# A helical minibinder for a GIY-YIG nuclease family protein

A tryptophan at the very end of the chain marked the binding site on this target, a GIY-YIG nuclease family protein from a Bacteroidota bacterium. Beside it lay a largely helical surface where leucines mixed with lysines and an arginine. All structures and outcomes here were computed rather than measured, with each change in binding reflecting a prediction model's assessment of the variant's interface.

Target sequence: MAFFVYILYSEKIDRYYIGYSENPMLRLNTRHNLGKVKATKNGIPYRMVKMKEFGSEVLAMTEEKRLKKMKSRVYLEKLIQGNW

Starting binder, 73 residues: QTAQERKNLKQEKKDLLELLNILAKRSKDNPEFQKKVKKYKKMVRKAKNLDDAFNAFVKISALMDEVQAAEAQ

This is the structural model for those sequences.
């Protein structure tokens, strides 16, 4: 079973969002961009800018937790550009 | 380096060491992976700024991929 950590971007508010899901594109299209997620509803529409697959929920959750605490936009942008 | 930057670095080091501990547990029977875990822990502890920490993370991410590939076969 595959788990993904994913990064969304909102051009409207110029912000990134980090989440994890077994199906990030489904969650983006059927929840985030339909306003069903409180954390992302003010920035709709979002687009997917990066995701990484994990074979372990523990690794995915640990990585999501780390990235959600990241206070450096430069760090996140370096990760998005191919160093994940 | 500001006080906020030092706090961010301290938190990132903690999180990277946690990832390395998970990888060590998942690869107990692989001495080459254990050697890499030890090496990367030293790199994390020596990091002086977020750029250093990011460079360590790149190596940790590659090790994560290796460990997961070995588990798959």
């Amino acid at each position: 079973m595959a788990f993904f950590v994913y990064i969304l971007y909102s051009e409207k508010i110029d912000r990134y969002y980090i989440g994890y899901s077994e199906n990030p594109m489904l969650r983006l299209n059927t929840r985030h961009n339909l306003g069903k997620v409180k954390a992302t509803k003010n920035g709709i529409p979002y687009r997917m800018v990066k995701m990484k697959e994990f074979g372990s929920e523990v690794l995915a959750m640990t990585e999501e937790k780390r990235l959600k605490k990241m206070k450096s936009r430069v760090y996140l942008e370096k990760l998005i550009q191919g160093n994940w | 380096q500001t006080a906020q930057e030092r706090k961010n670095l301290k938190q990132e080091k903690k999180d990277l060491l946690e990832l390395l501990n998970i990888l060590a547990k998942r690869s107990k029977d692989n001495p080459e992976f254990q050697k890499k875990v030890k090496k990367y822990k030293k790199m994390v502890r020596k990091a002086k700024n977020l750029d250093d920490a990011f460079n360590a993370f790149v190596k940790i991410s590659a090790l994560m991929d290796e460990v997961q590939a070995a588990e798959a076969q």

The binder's first helix ran along the target from S56 to K71, while its third helix faced target residues including K52, Y75, L79 and W84. Each round was built on the current lead, the best design up to that point, and compared with it.

## The third helix and the target's C-terminus

Round 1 combined F57->M and Q68->M, and predicted binding was sharply reduced. Binder F57 had rested against target E63, R66, L79 and W84, while binder Q68 had touched target L59 and hydrogen-bonded to the backbone of G55. The model could not place the variant with confidence, so its new contacts were unknown. Methionine offers neither a flat ring nor an amide, and either loss could have mattered.

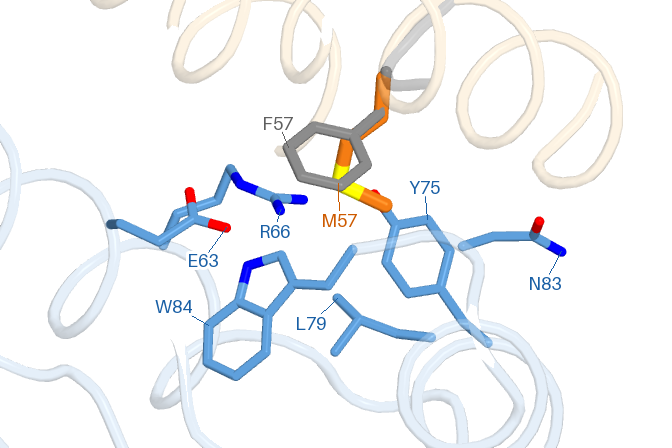
F57->M laid onto the earlier pose near target R66, L79 and W84, with the old side chain gray, the new one orange and target residues blue. These views use one predicted model apiece and draw its polar contacts as dashes; the discussion ignores those that don't recur across predictions.

Round 2 tested D65->Q, which was expected to reduce affinity greatly. Binder D65 had formed a salt bridge with target K52, and no reliable complex emerged without it. Glutamine is polar but neutral and longer, so the result suggested that K52 was best met by a compact acid.

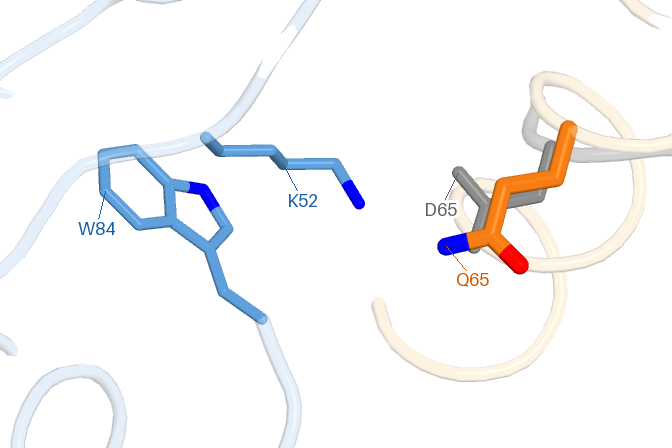
D65->Q beside target K52 and W84.

## The first helix and the helical face

In round 3, E12->N with I22->V was strongly disfavored by the calculation. Binder E12 had lain against target R66, M70 and Y75, pairing its charge with R66 and hydrogen-bonding to Y75. Binder I22 had covered target V58, L59 and T62. Both replacements were shorter and one removed a charge, but the uncertain docking gave no way to divide the blame.

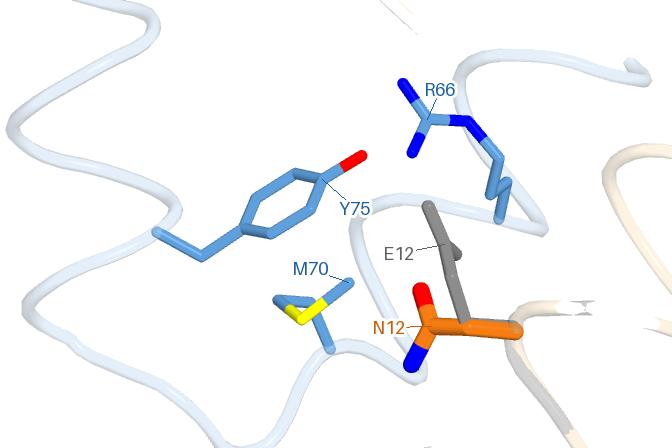
E12->N overlaid on the earlier pose, with target R66, M70 and Y75.

## The patches around Y75, L59 and R66

Round 4 introduced L50->K, making the binder much less likely to bind, by the model. Binder L50 had only grazed target S72 and Y75, and such light contact did not explain why the variant lacked a dependable pose. A positive charge may have been unwelcome near this lysine-rich surface, or the leucine may have supported the binder's own fold.

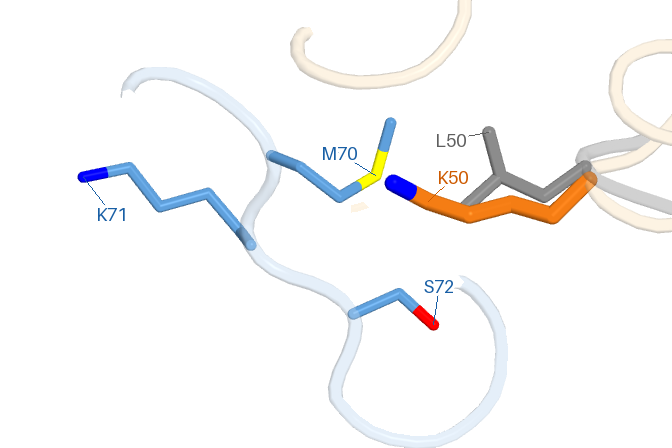
L50->K superimposed on the earlier pose near target M70, K71 and S72.

Round 5 paired F57->M with M64->R and was predicted to weaken binding severely. Besides removing the ring next to target W84, it put a charge where binder M64 had made nonpolar contact with target F54 and L59. The variant's position remained unresolved. Since F57->M again had a companion, its own cost was still unknown.

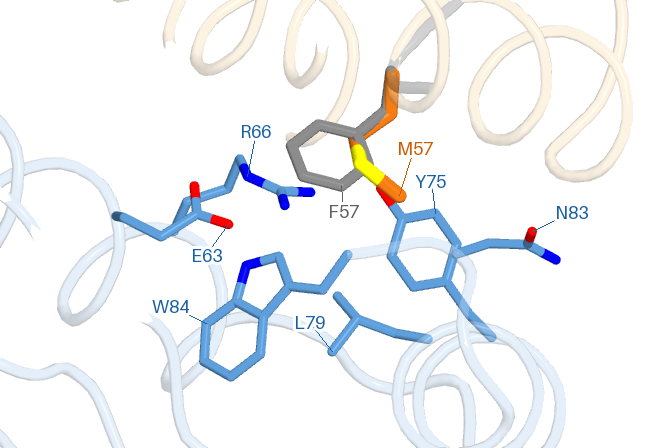
F57->M set onto the earlier pose among target E63, R66, L79 and W84.

With L23->H in round 6, predicted binding fell steeply. Binder L23 had pressed against target L59, a leucine also touched by binder I22, R26, M64 and Q68. The model found no convincing arrangement for the histidine variant. A polar ring was probably a poor fit in this largely nonpolar cluster, where both binder helices converged.

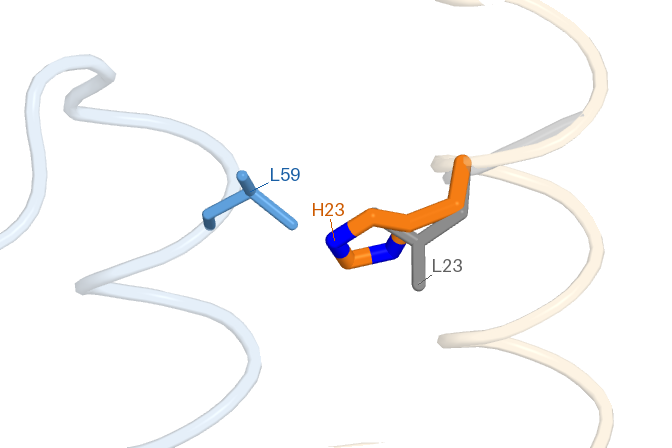
L23->H overlaid on the earlier pose beside target L59.

The substitution in round 7, D15->W, was expected to reduce affinity drastically. Binder D15 had sat against target R66 and formed a salt bridge with K69. Tryptophan can stack against positive side chains, but here it yielded no trustworthy complex. The lost charge, the added bulk or both may have been responsible.

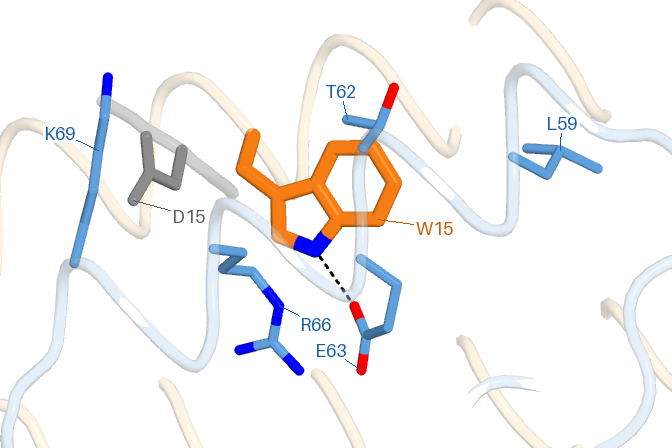
D15->W with target T62, R66, K69 and their neighbors.

Round 8 brought together L50->I and F54->N, a combination the calculation heavily disfavored. Binder F54 had spread across target Y75, K78 and L79, a patch made of an aromatic ring, a lysine's hydrocarbon stem and a leucine. A small polar asparagine would cover it poorly. However, the variant could not be docked reliably, and round 4 had shown that position 50 could also be sensitive.

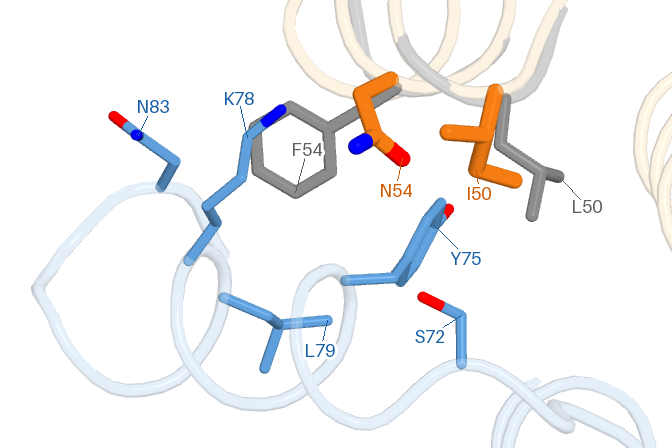
F54->N and L50->I laid onto the earlier pose near target S72, Y75, K78 and L79.

## The acids facing R66 and K69

Round 9 made E12->D and D15->S, and predicted binding was greatly reduced, with no settled pose. Aspartate kept the charge at binder position 12 but might have been too short to reach both target R66 and Y75. Serine removed the charge that had paired with target K69. Either explanation remained possible.

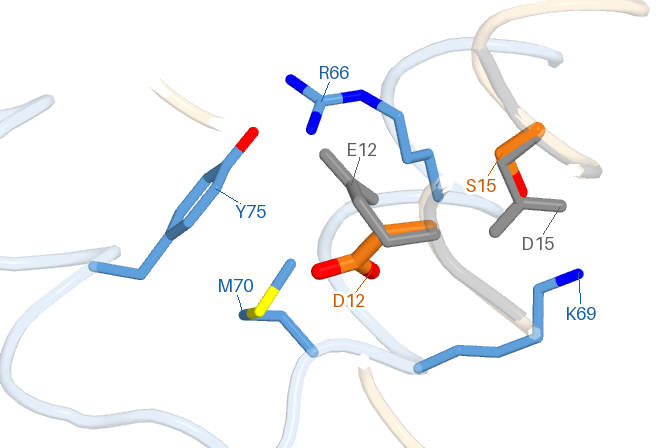
E12->D and D15->S superimposed on the earlier pose, with target R66, K69, M70 and Y75.

Round 10 tried E12->I alone, which was predicted to weaken binding drastically. Isoleucine could supply neither the salt bridge to target R66 nor the hydrogen bond to Y75, and the binder lost its well-defined placement. This isolated position 12 as important. Together with the asparagine and aspartate variants, it suggested a need for both the charge and the reach of glutamate.

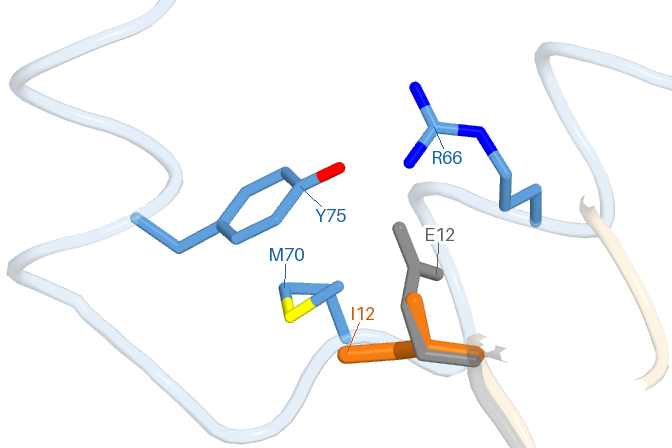
E12->I set onto the earlier pose beside target R66, M70 and Y75.

## Between K52 and W84

Round 11 combined N55->D and S61->N, and the pair was predicted to strengthen binding. Binder S61 had hydrogen-bonded to the backbone of target W84. The longer asparagine kept that bond, nestled against W84 and added a hydrogen bond to target K52. Binder position 55 had no persistent target contact before or after, although an extra negative charge might have suited the basic surface. The new contacts pointed toward N61, but neither substitution was tested alone. Both were carried forward in the new lead.

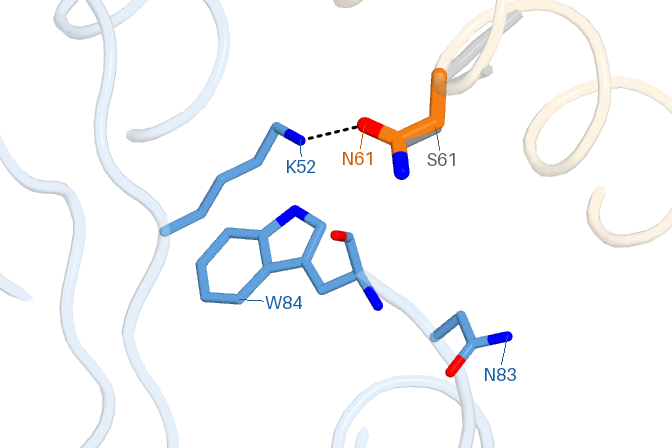
S61->N with target K52, N83 and W84.

## The edge along T62 and S56

After E18->D in round 12, predicted binding was essentially unchanged. Binder E18 had leaned on target T62, whereas the shorter aspartate made no lasting contact. Binder L19 also lost touch with T62, and binder I22 and L23 with target L59, while binder R26 gained contact with L59. The first helix apparently could shift a little at no clear cost. The current lead kept E18.

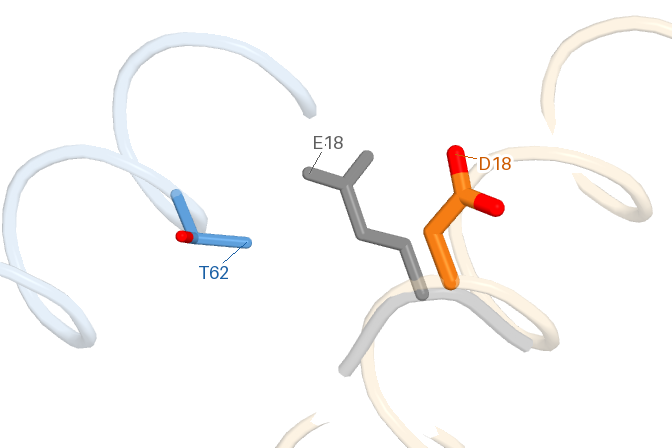
E18->D beside target T62.

Round 13 tested R26->M, which was expected to enhance affinity. In the current lead, binder R26 had hydrogen-bonded to target S56. Methionine gave up that bond and instead lay against both S56 and L59. Elsewhere, binder E18 regained the salt bridge with target K65 seen in the starting design. A flexible nonpolar side chain plausibly completed the cover over L59 while removing a positive charge near a basic target. This variant became the current lead.

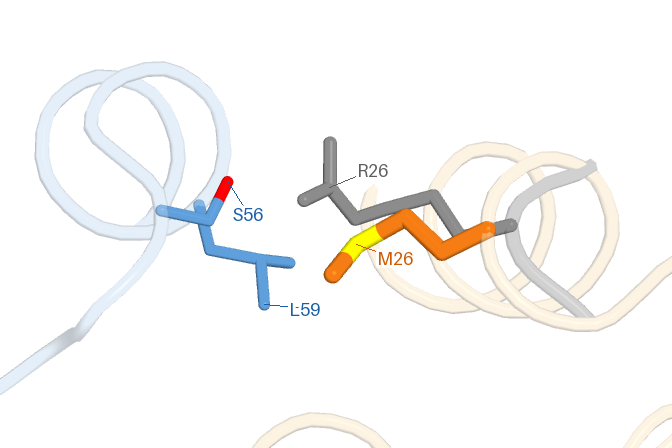
R26->M next to target S56 and L59.

## The aromatic contacts and their neighbors

In round 14, F57->Q left the binder less likely to bind, by the model. Glutamine hydrogen-bonded to target R66 and the backbone of N83, but gave up the ring's packing against E63, R66, L79 and W84. Binder N61 also lost its bond to target K52, and binder E18 its contact with target T62. The new polar bonds apparently could not repay the lost packing. A preference for a ring here also fitted both earlier methionine variants.

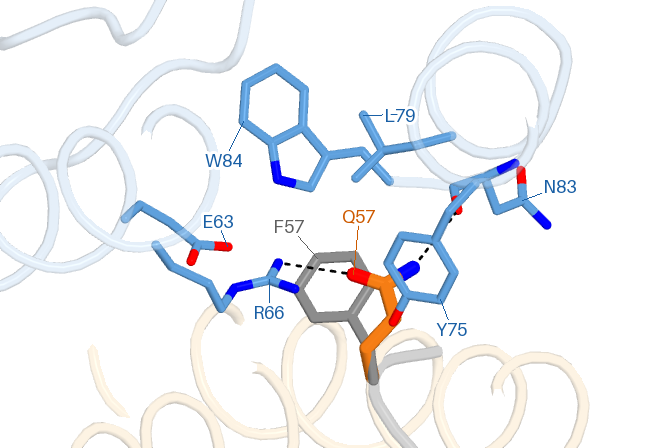
F57->Q among target E63, R66, L79, N83 and W84.

Round 15 joined F54->Y to M64->R, and predicted binding was reduced. Binder Y54 still touched target Y75 and K78 but no longer L79. Binder R64 retained contact with target F54 and L59 and added a salt bridge to E63. Across the interface, binder E18 and L19 came away from target T62, and E18 lost its pairing with target K65. The new salt bridge thus brought no net gain, though the effects of the two substitutions could not be separated.

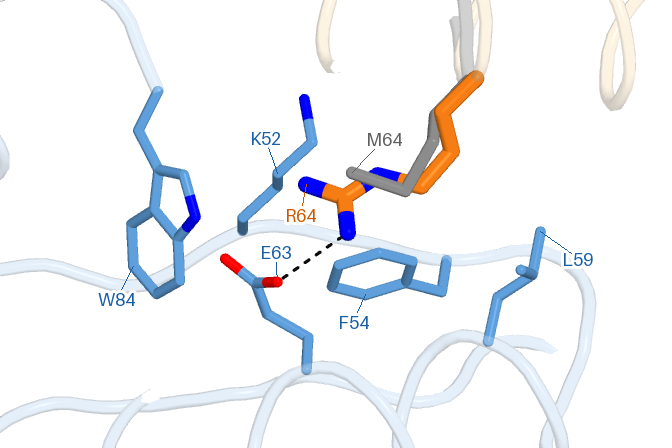
M64->R with target F54, L59, E63 and nearby residues.

Round 16 introduced I22->Y and N61->H, which the calculation strongly disfavored. No credible pose remained. Tyrosine may have been too large for the space binder I22 occupied against target V58, L59 and T62. Histidine may likewise have fitted badly where binder N61 linked target K52 and W84. Neither was tested separately.

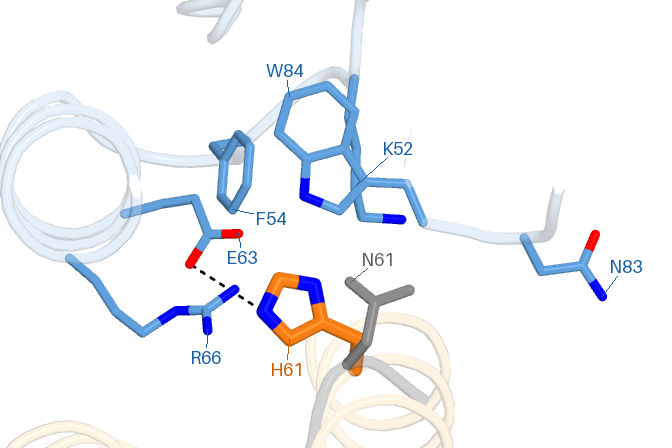
N61->H near target K52, N83 and W84.

## The contact with R66 and Y75

Round 17 applied E12->I to the current lead, and it was again expected to reduce affinity greatly. As in round 10, the model could not position the binder reliably. The changes made elsewhere evidently did not compensate for losing the glutamate's bonds to target R66 and Y75.

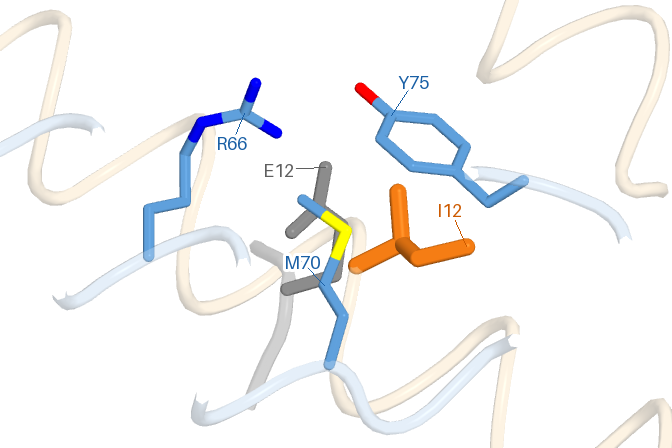
E12->I overlaid on the earlier pose, with target R66, M70 and Y75.

## The complete interface

The best design was the round 13 variant, carrying R26->M, N55->D and S61->N. Its predicted binding was much stronger than that of the start, and its interface was modelled with confidence. Binder N61 still engaged target K52 and W84, though without the backbone bond seen in round 11.

Final binder sequence: QTAQERKNLKQEKKDLLELLNILAKMSKDNPEFQKKVKKYKKMVRKAKNLDDAFDAFVKINALMDEVQAAEAQ

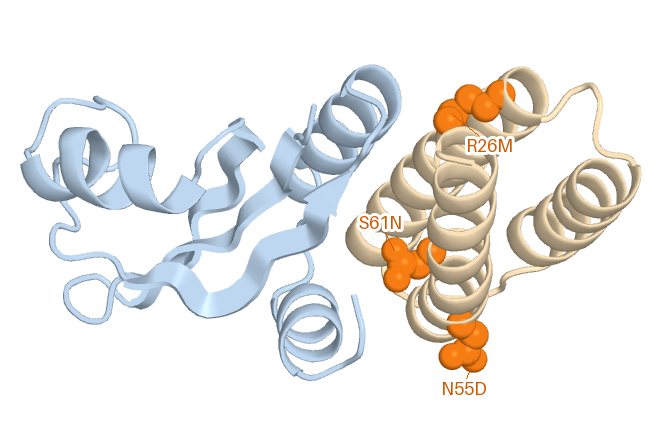
The final complex, with the target pale blue, the binder pale orange and side chains that differ from the start shown as orange spheres.

## What the target wanted

The predictions favored acids opposite the target's basic residues: binder E12 at R66 and Y75, D15 at K69, and D65 at K52. Binder position 18, at the edge, tolerated a shorter acid.

They also favored nonpolar cover around target L59, supplied by binder I22, L23, M26 and M64, with single substitutions supporting L23 and M26 most directly. On the third helix, the preferred pattern was phenylalanine at 57 beside target L79 and W84, phenylalanine at 54 over target Y75, and asparagine at 61 between target K52 and W84. The evidence for the latter two came only from paired substitutions, with N61 accompanied by D55.

The changes to avoid, by the model, were removing the charge at binder position 12, 15 or 65, placing histidine at 23 or lysine at 50, and trading the ring at 57 for hydrogen bonds.